A tryptophan, the only one in the target, sits on a strand at the binding site, in a patch shared with a tyrosine, aliphatic side chains and several charges. The target is a CDC48 N-terminal subdomain-containing protein from the Desulfurococcaceae, and the binder is a nanobody. Structures and changes in binding all come from computer prediction, not from measurement.

Target: MLSSESGSPQQPQKRDIKQLVAVIPPASEMLGRGVKKIPERRVRIRLREGIPENTIYVSSKLAGELGIKDMAQVSVSGKKLTLRVLISEDLPEGEVWANADFMRKNGISDNSMVTLRSA

Starting nanobody: EVQLQASGGGLVQAGGSLRLSCAASGSNFTIISMAWYRQSPGKERELVAKSIGDVIILADSVKGRFTISNDAAKNTVDLQMNSLKPEDTAVYYCNAKVYDLAKPSSLSEDVWGQGTQVTVSS

Backbone model:
């Protein structure tokens, strides 16, 4: 195994063509697959009244992308908060919603960009 | 357990008004959203109005005619239906998305009330 994986992101030609064919699933099996999981995503946070404190509303799609089970970390400008995730399907794309008073107390403004990741 | 009780349906002439009310009862739950859906003969159930915190969503077909409001102290959501048309004839269902705080889960559950018939005659 002398060919190194040091160029692993850019070394797909090390793969045998037979391996590529065997690994690629049929198009019908790819139906219903979600987006590829990612470690974090920049999202727009909107601050709402009537949302419980210590809570963030996240779409099921976004939670799936990030591997979120029940807790998420929101971070911006060196601030980090761990919040309970509740799934809501009514969020605009790229948005998460959180309690207005709680987030403002923690120095996070409405309509700002934050980093979301699983906690 | 959360239960929803819906009321306020009936028969009304076109141009008239009705107010539907839905109350949530139970213990150890958090409401994420409350909504009204309707199902007309031969059609699938459709969203009419939803309240999520302080955000209101209305179906295009009812904008300007219907208003949704909530009362957090009573755990109620009301649908005020004005300028009713025969096309608004349907069974109306109250829905809530809730988290049961007695269960260790981040998944919400849909709770449905009993349907209430609204009939708008021409």
């Amino acid at each position: 195994m002398l060919s190194s994986e040091s160029g692993s992101p850019q070394q797909p030609q090390k793969r045998d063509i037979k391996q590529l064919v065997a690994v690629i699933p049929p198009a019908s099996e790819m139906l219903g697959r979600g987006v590829k999981k990612i470690p974090e995503r920049r999202v727009r946070i909107r601050l709402r009244e009537g949302i419980p404190e210590n809570t963030i509303y996240v779409s099921s799609k976004l939670a799936g992308e990030l591997g979120i089970k029940d807790m998420a970390q929101v971070s911006v400008s060196g601030k980090k908060l761990t919040l309970r995730v509740l799934i809501s399907e009514d969020l605009p794309e790229g948005e998460v919603w959180a309690n207005a008073d709680f987030m403002r107390k923690n120095g996070i403004s409405d309509n700002s960009m934050v980093t979301l990741r699983s906690a | 357990e959360v239960q929803l009780q819906a009321s306020g349906g009936g028969l009304v002439q076109a141009g008239g008004s009705l107010r539907l009310s839905c109350a949530a009862s139970g213990s150890n739950f958090t409401i994420i959203s409350m909504a009204w859906y309707r199902q007309s003969p031969g059609k699938e159930r459709e969203l009419v109005a939803k309240s999520i915190g302080d955000v209101i969503i209305l179906a295009d077909s009812v904008k300007g005619r219907f208003t949704i409001s909530n009362d957090a102290a009573k755990n109620t959501v009301d649908l005020q239906m004005n300028s009713l048309k025969p096309e608004d004839t349907a069974v109306y269902y109250c829905n809530a998305k809730v988290y049961d705080l007695a269960k260790p889960s981040s998944l919400s559950e849909d709770v449905w009330g009993q349907g209430t018939q609204v009939t708008v005659s021409s």

Numbering is sequential along each chain, with no antibody scheme. Each round mutates the baseline, the best nanobody so far.

## Round 1

Val55Asp/Ser106Thr is predicted to bind more weakly, and no reliable pose emerges. In the baseline, Val55 of CDR2 rests against target Arg48 and Trp97, while Ser106 of CDR3 hydrogen-bonds to the backbone of target Lys69. A carboxylate may suit the tryptophan poorly, though either mutation could be responsible.

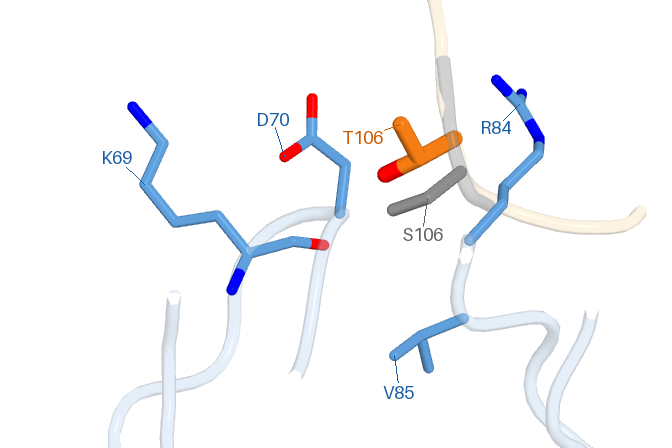
Ser106Thr, overlaid on the baseline pose near Lys69 and Val85, with the old side chain gray, the new one orange and target residues blue. The close-ups each come from a single predicted structure, whose polar contacts are dashed; the text counts only contacts that most of the models share.

## Round 2

Gly53Thr/Asp54Tyr comes out behind in the prediction, without a dependable pose. Gly53 only grazes target Glu49 and Gly50, but Asp54 hydrogen-bonds to the Glu49 backbone despite their like charges. Added bulk may disturb that close approach.

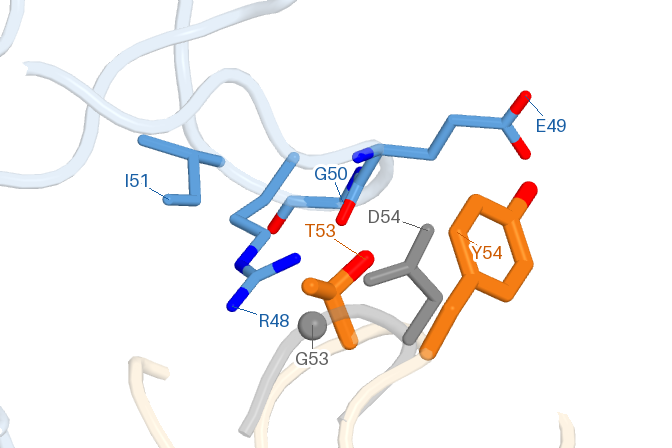
Gly53Thr/Asp54Tyr, overlaid on the baseline pose beside target Glu49 and Gly50.

## Round 3

Ile32Leu/Asp54Asn/Ser105Ala is expected to hurt. Ile32 of CDR1 lies against target Tyr57 and Leu86, and Ser105 brushes target Arg84. Asparagine should relieve the repulsion with target Glu49, but the placement is too uncertain to explain the result.

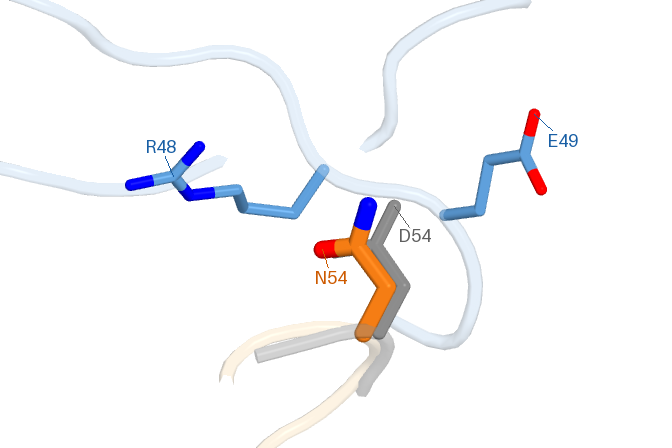
Asp54Asn, overlaid on the baseline pose near target Arg48 and Glu49.

## Round 4

Ile52Phe/Tyr99His is expected to be a weaker binder. Ile52 meets target Tyr57, Asp90 and Trp97, and Tyr99 leans on target Leu86. The variant has no trustworthy pose to show what the new rings do.

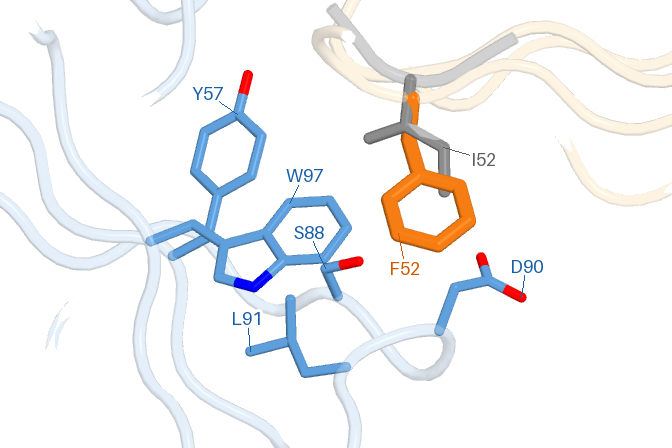
Ile52Phe, overlaid on the baseline pose among target Tyr57, Asp90 and Trp97.

## Round 5

With Asp54Thr/Ser105Arg, predicted binding weakens and the pose is unresolved. Threonine removes a negative charge beside target Glu49, while arginine adds a positive one near target Arg84, a possible source of repulsion.

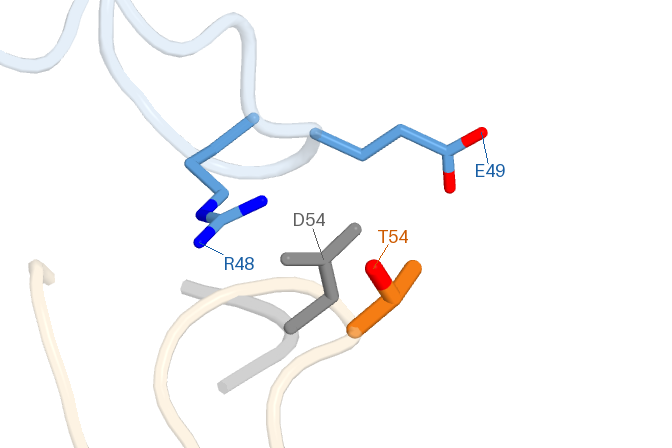
Asp54Thr beside target Arg48 and Glu49.

## Round 6

Val55Pro/Ile57Phe falls behind in the prediction and cannot be placed reliably. Proline may distort CDR2 where it meets target Trp97, and phenylalanine may crowd target Asp90, which the nanobody's Ile57 touches.

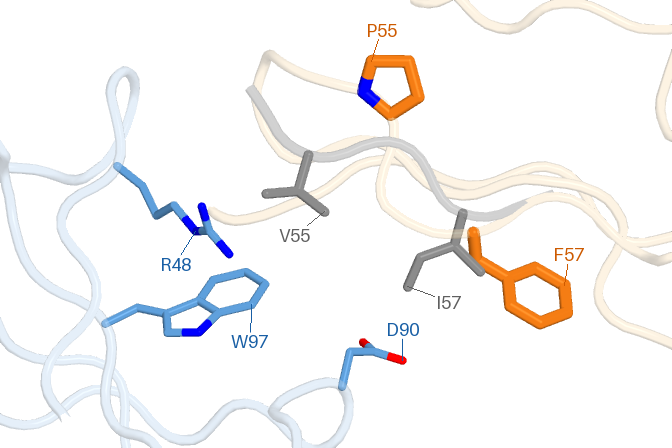
Val55Pro/Ile57Phe, overlaid on the baseline pose near target Arg48, Asp90 and Trp97.

## Round 7

Tyr99Phe/Ser105Tyr is predicted to bind more weakly. The ring against target Leu86 loses its hydroxyl, and a bulky ring arrives near target Arg84. Lacking a credible pose, the cause stays open.

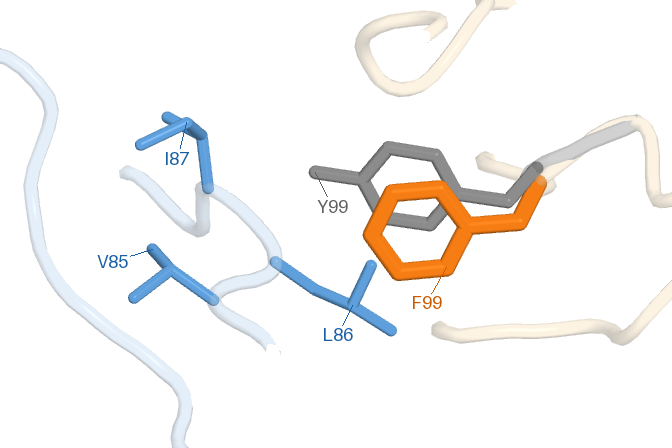
Tyr99Phe, overlaid on the baseline pose beside target Val85, Leu86 and Ile87.

## Round 8

Ile32Met/Lys50Glu/Gly53Arg is expected to hurt, and its placement is uncertain. The nanobody's Lys50 forms a salt bridge with target Asp90, so reversing its charge is the likeliest culprit, although the other mutations may contribute.

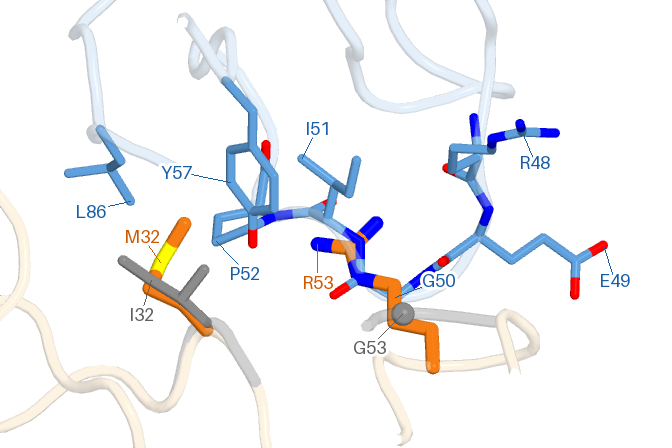
Ile32Met and Gly53Arg, overlaid on the baseline pose near target Glu49, Tyr57 and Leu86.

## Round 9

Ile32Thr/Lys50Gly/Ser106Lys comes out behind in the prediction, with no convincing pose. Glycine cannot pair with target Asp90, threonine offers target Tyr57 and Leu86 less hydrophobic surface, and the new lysine might repel target Lys69.

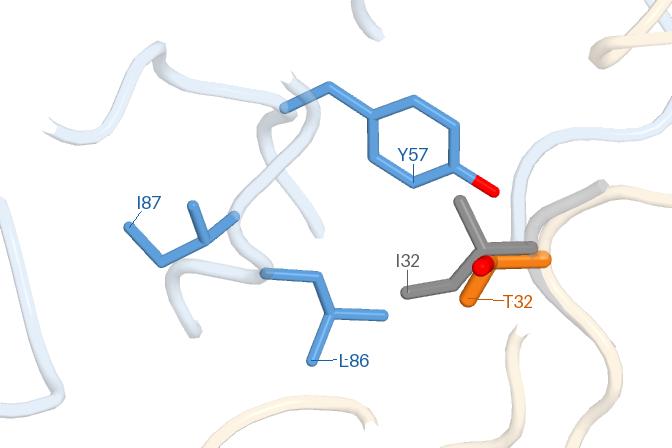
Ile32Thr, overlaid on the baseline pose near target Tyr57 and Leu86.

## Round 10

Ile52Phe/Asp54Glu is expected to be a weaker binder. Glutamate keeps the like charge beside target Glu49, and phenylalanine adds bulk by target Trp97. The pose is too doubtful to separate their effects.

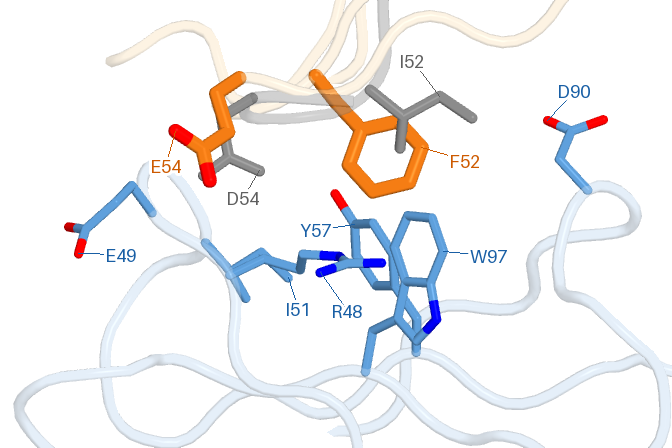
Ile52Phe/Asp54Glu near target Glu49, Tyr57 and Trp97.

## Round 11

Ser33Thr/Tyr99His is predicted to bind far more tightly and becomes the baseline. His99 keeps the contact with target Leu86 and adds a hydrogen bond to target Arg84. Thr33 just reaches target Asp90, where serine had no steady contact. The nanobody shifts, bringing Ser105 against target Arg84 and into a hydrogen bond with the backbone of target Val85, while Ser106 gains a main-chain bond to target Lys69.

A compact, polar ring may help CDR3 settle along this strand. Yet Tyr99His also appeared in round 4, so its value seems to depend on the accompanying mutation.

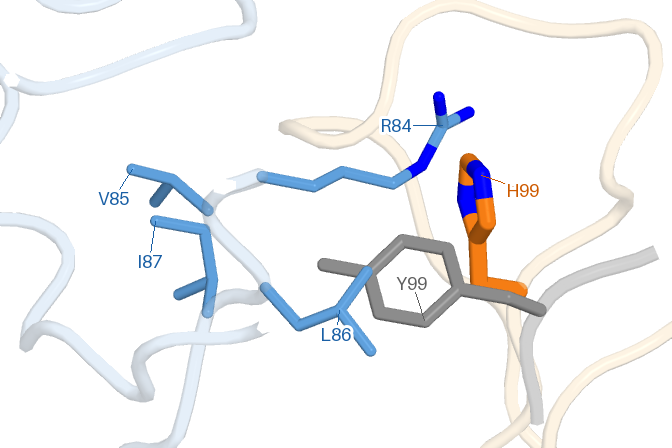
Tyr99His beside target Arg84 and Leu86.

## Round 12

Gly53Phe/Ser106Pro comes out ahead in the prediction and is carried forward. Phe53 lies against target Gly50, Ile51, Tyr57 and Trp97, plausibly covering hydrophobic surface that glycine could not. Pro106 gives up serine's bonds to target Lys69, instead contacting target Val85 and Ile87 and making a main-chain hydrogen bond with Ile87.

As the pose moves, Asp54 trades its main-chain bond with target Glu49 for a salt bridge with target Arg48, a better match for its charge. Thr30 reaches target Pro52 and Thr33 hydrogen-bonds to target Asp90, while Ile32 leaves target Leu86 and Ile52 leaves target Tyr57.

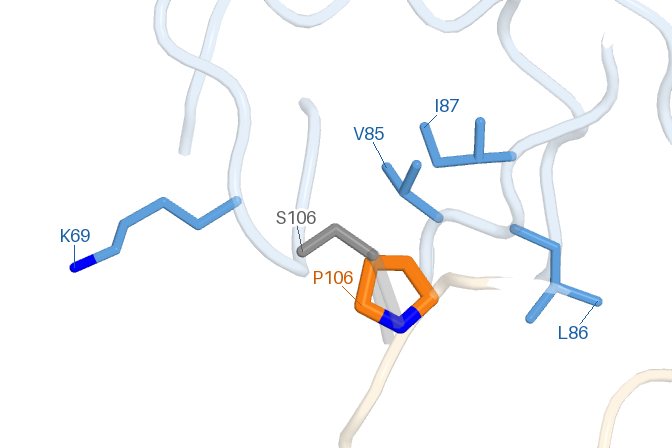
Ser106Pro near target Lys69, Val85 and Ile87.

## Round 13

Thr30His/Ile52Phe/Leu107Tyr is expected to help, and all three mutations enter the baseline. His30 stays on target Pro52 and adds a hydrogen bond to target Tyr57. Phe52 keeps isoleucine's contacts with target Asp90 and Trp97 and extends to Tyr57, Ser88 and Leu91. Tyr107 only skims target Leu86, whereas leucine rested on target Ile87.

In the shifted pose, His99 bonds to target Arg84 but leaves Tyr57 and Ile87, Ser105 engages target Arg84 and the Asp70 backbone, and Thr33 loses its bond to target Asp90. Ile52Phe featured in rounds 4 and 10, so any benefit probably depends on the remodelled interface.

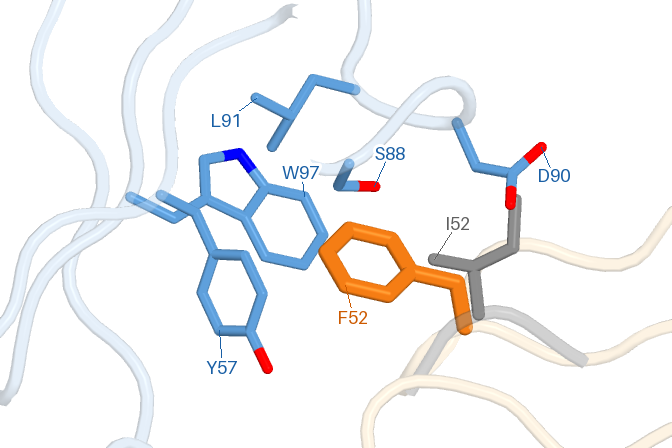
Ile52Phe among target Tyr57, Leu91 and Trp97, with the old binder overlaid on the new pose.

## Round 14

Lys103Arg/Pro104Arg is predicted to bind far more weakly. Lys103 makes a backbone hydrogen bond with target Arg84, whereas Arg103 has no steady contact. Pro104 brushes target Arg84, and Arg104 merely grazes it and Asp70. The pose shifts and Ser105 loses its hold on target Asp70, Arg84 and Val85, apparently outweighing gains elsewhere. Proline may have been holding the loop in shape.

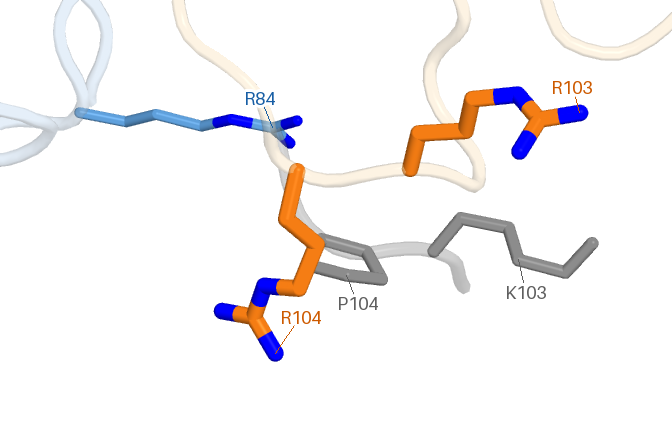
Lys103Arg/Pro104Arg beside target Arg84.

## Round 15

Val55Ile/Pro104Arg comes out behind in the prediction. Ile55 retains target Trp97 and reaches target Pro92, but Arg104 again makes only glancing contact. Even with Lys103 kept, Ser105 leaves target Asp70 and Arg84, and His99 loses its bond to Arg84, casting suspicion on the proline's replacement.

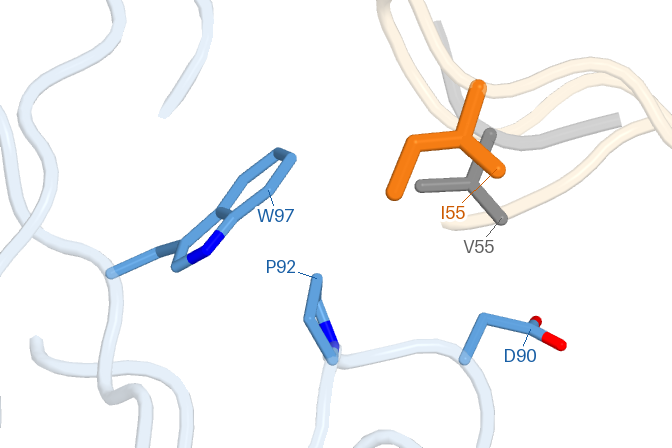
Val55Ile near target Pro92 and Trp97.

## Round 16

Val55Ile/Lys103Arg/Pro104Arg is expected to hurt. Arg104 now forms a salt bridge with target Asp70, yet Arg103 has no steady partner and Ser105 again disengages. The predicted loss is smaller than in round 14, which differs only at position 55, so isoleucine's reach to target Pro92 may partly compensate.

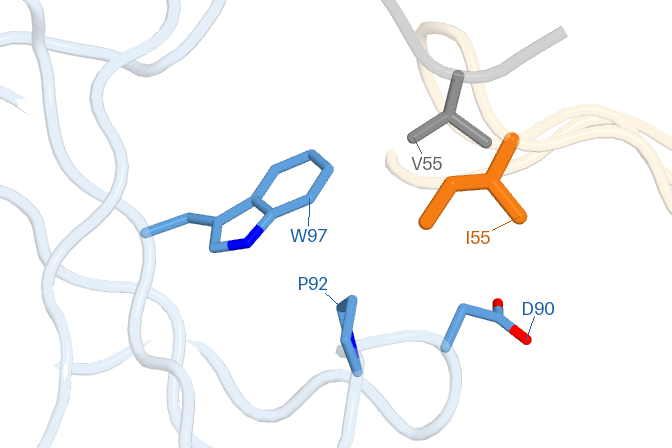
Val55Ile with target Asp90, Pro92 and Trp97.

## Round 17

Ile32Val/Phe52Arg/Phe53Val is expected to be a far weaker binder. Val32 still touches target Tyr57. Arg52 gains a salt bridge and a backbone bond with target Asp90 but abandons Tyr57, Ser88 and Leu91. Val53 contacts target Arg48 and Trp97, leaving Gly50, Ile51 and Tyr57. The pose shifts and Ser105 loses its contacts, although CDR3 is unmutated. The new charge pair seems a poor trade for aromatic packing.

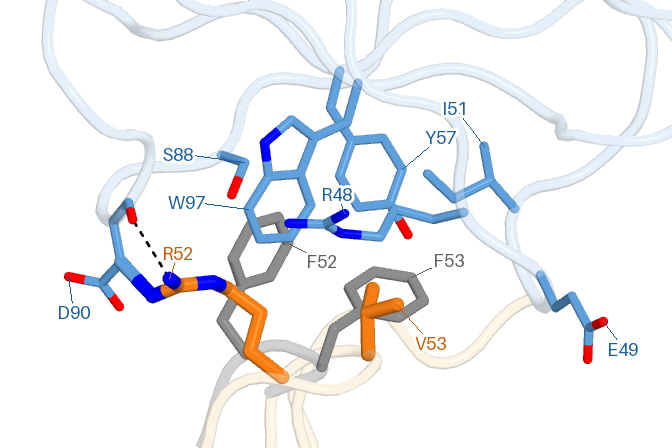
Phe52Arg/Phe53Val near target Tyr57, Asp90 and Trp97.

## What the target wants

The best design is that of round 13, carrying Thr30His/Ser33Thr/Ile52Phe/Gly53Phe/Tyr99His/Ser106Pro/Leu107Tyr. It is predicted to bind far more tightly than the start, with a confidently modelled interface.

Final nanobody: EVQLQASGGGLVQAGGSLRLSCAASGSNFHIITMAWYRQSPGKERELVAKSFFDVIILADSVKGRFTISNDAAKNTVDLQMNSLKPEDTAVYYCNAKVHDLAKPSPYSEDVWGQGTQVTVSS

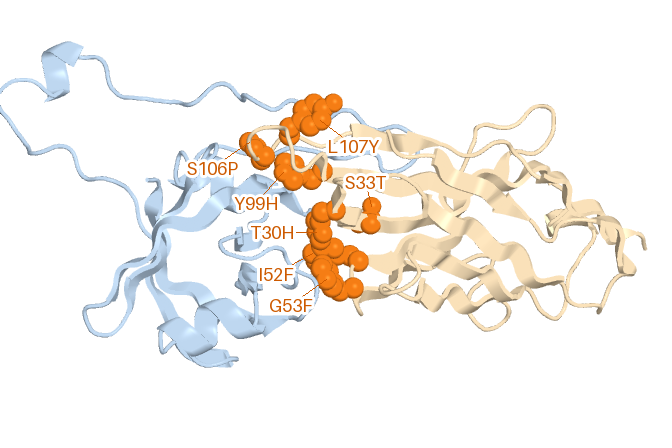
The final complex, with the target pale blue, the nanobody pale orange and side chains that differ from the start as orange spheres.

The predictions favor aromatic rings at nanobody positions 52 and 53 against target Tyr57 and Trp97, supported by aliphatic residues at 32 and 55 and a hydrogen-bonding His30. Around this core, they favor a positive Lys50 facing target Asp90 and a negative Asp54 facing target Arg48. Along the target strand from Arg84 to Ile87, they favor a compact, polar His99, a small hydrogen-bonding Ser105 and a nonpolar Pro106, with Lys103 and Pro104 retained.

They disfavor designs that remove Lys50, put arginine at 104, or exchange the paired phenylalanines for charged or smaller residues, even when a salt bridge appears. Because mutations came in groups, these preferences are firmer for the combinations than for any single residue.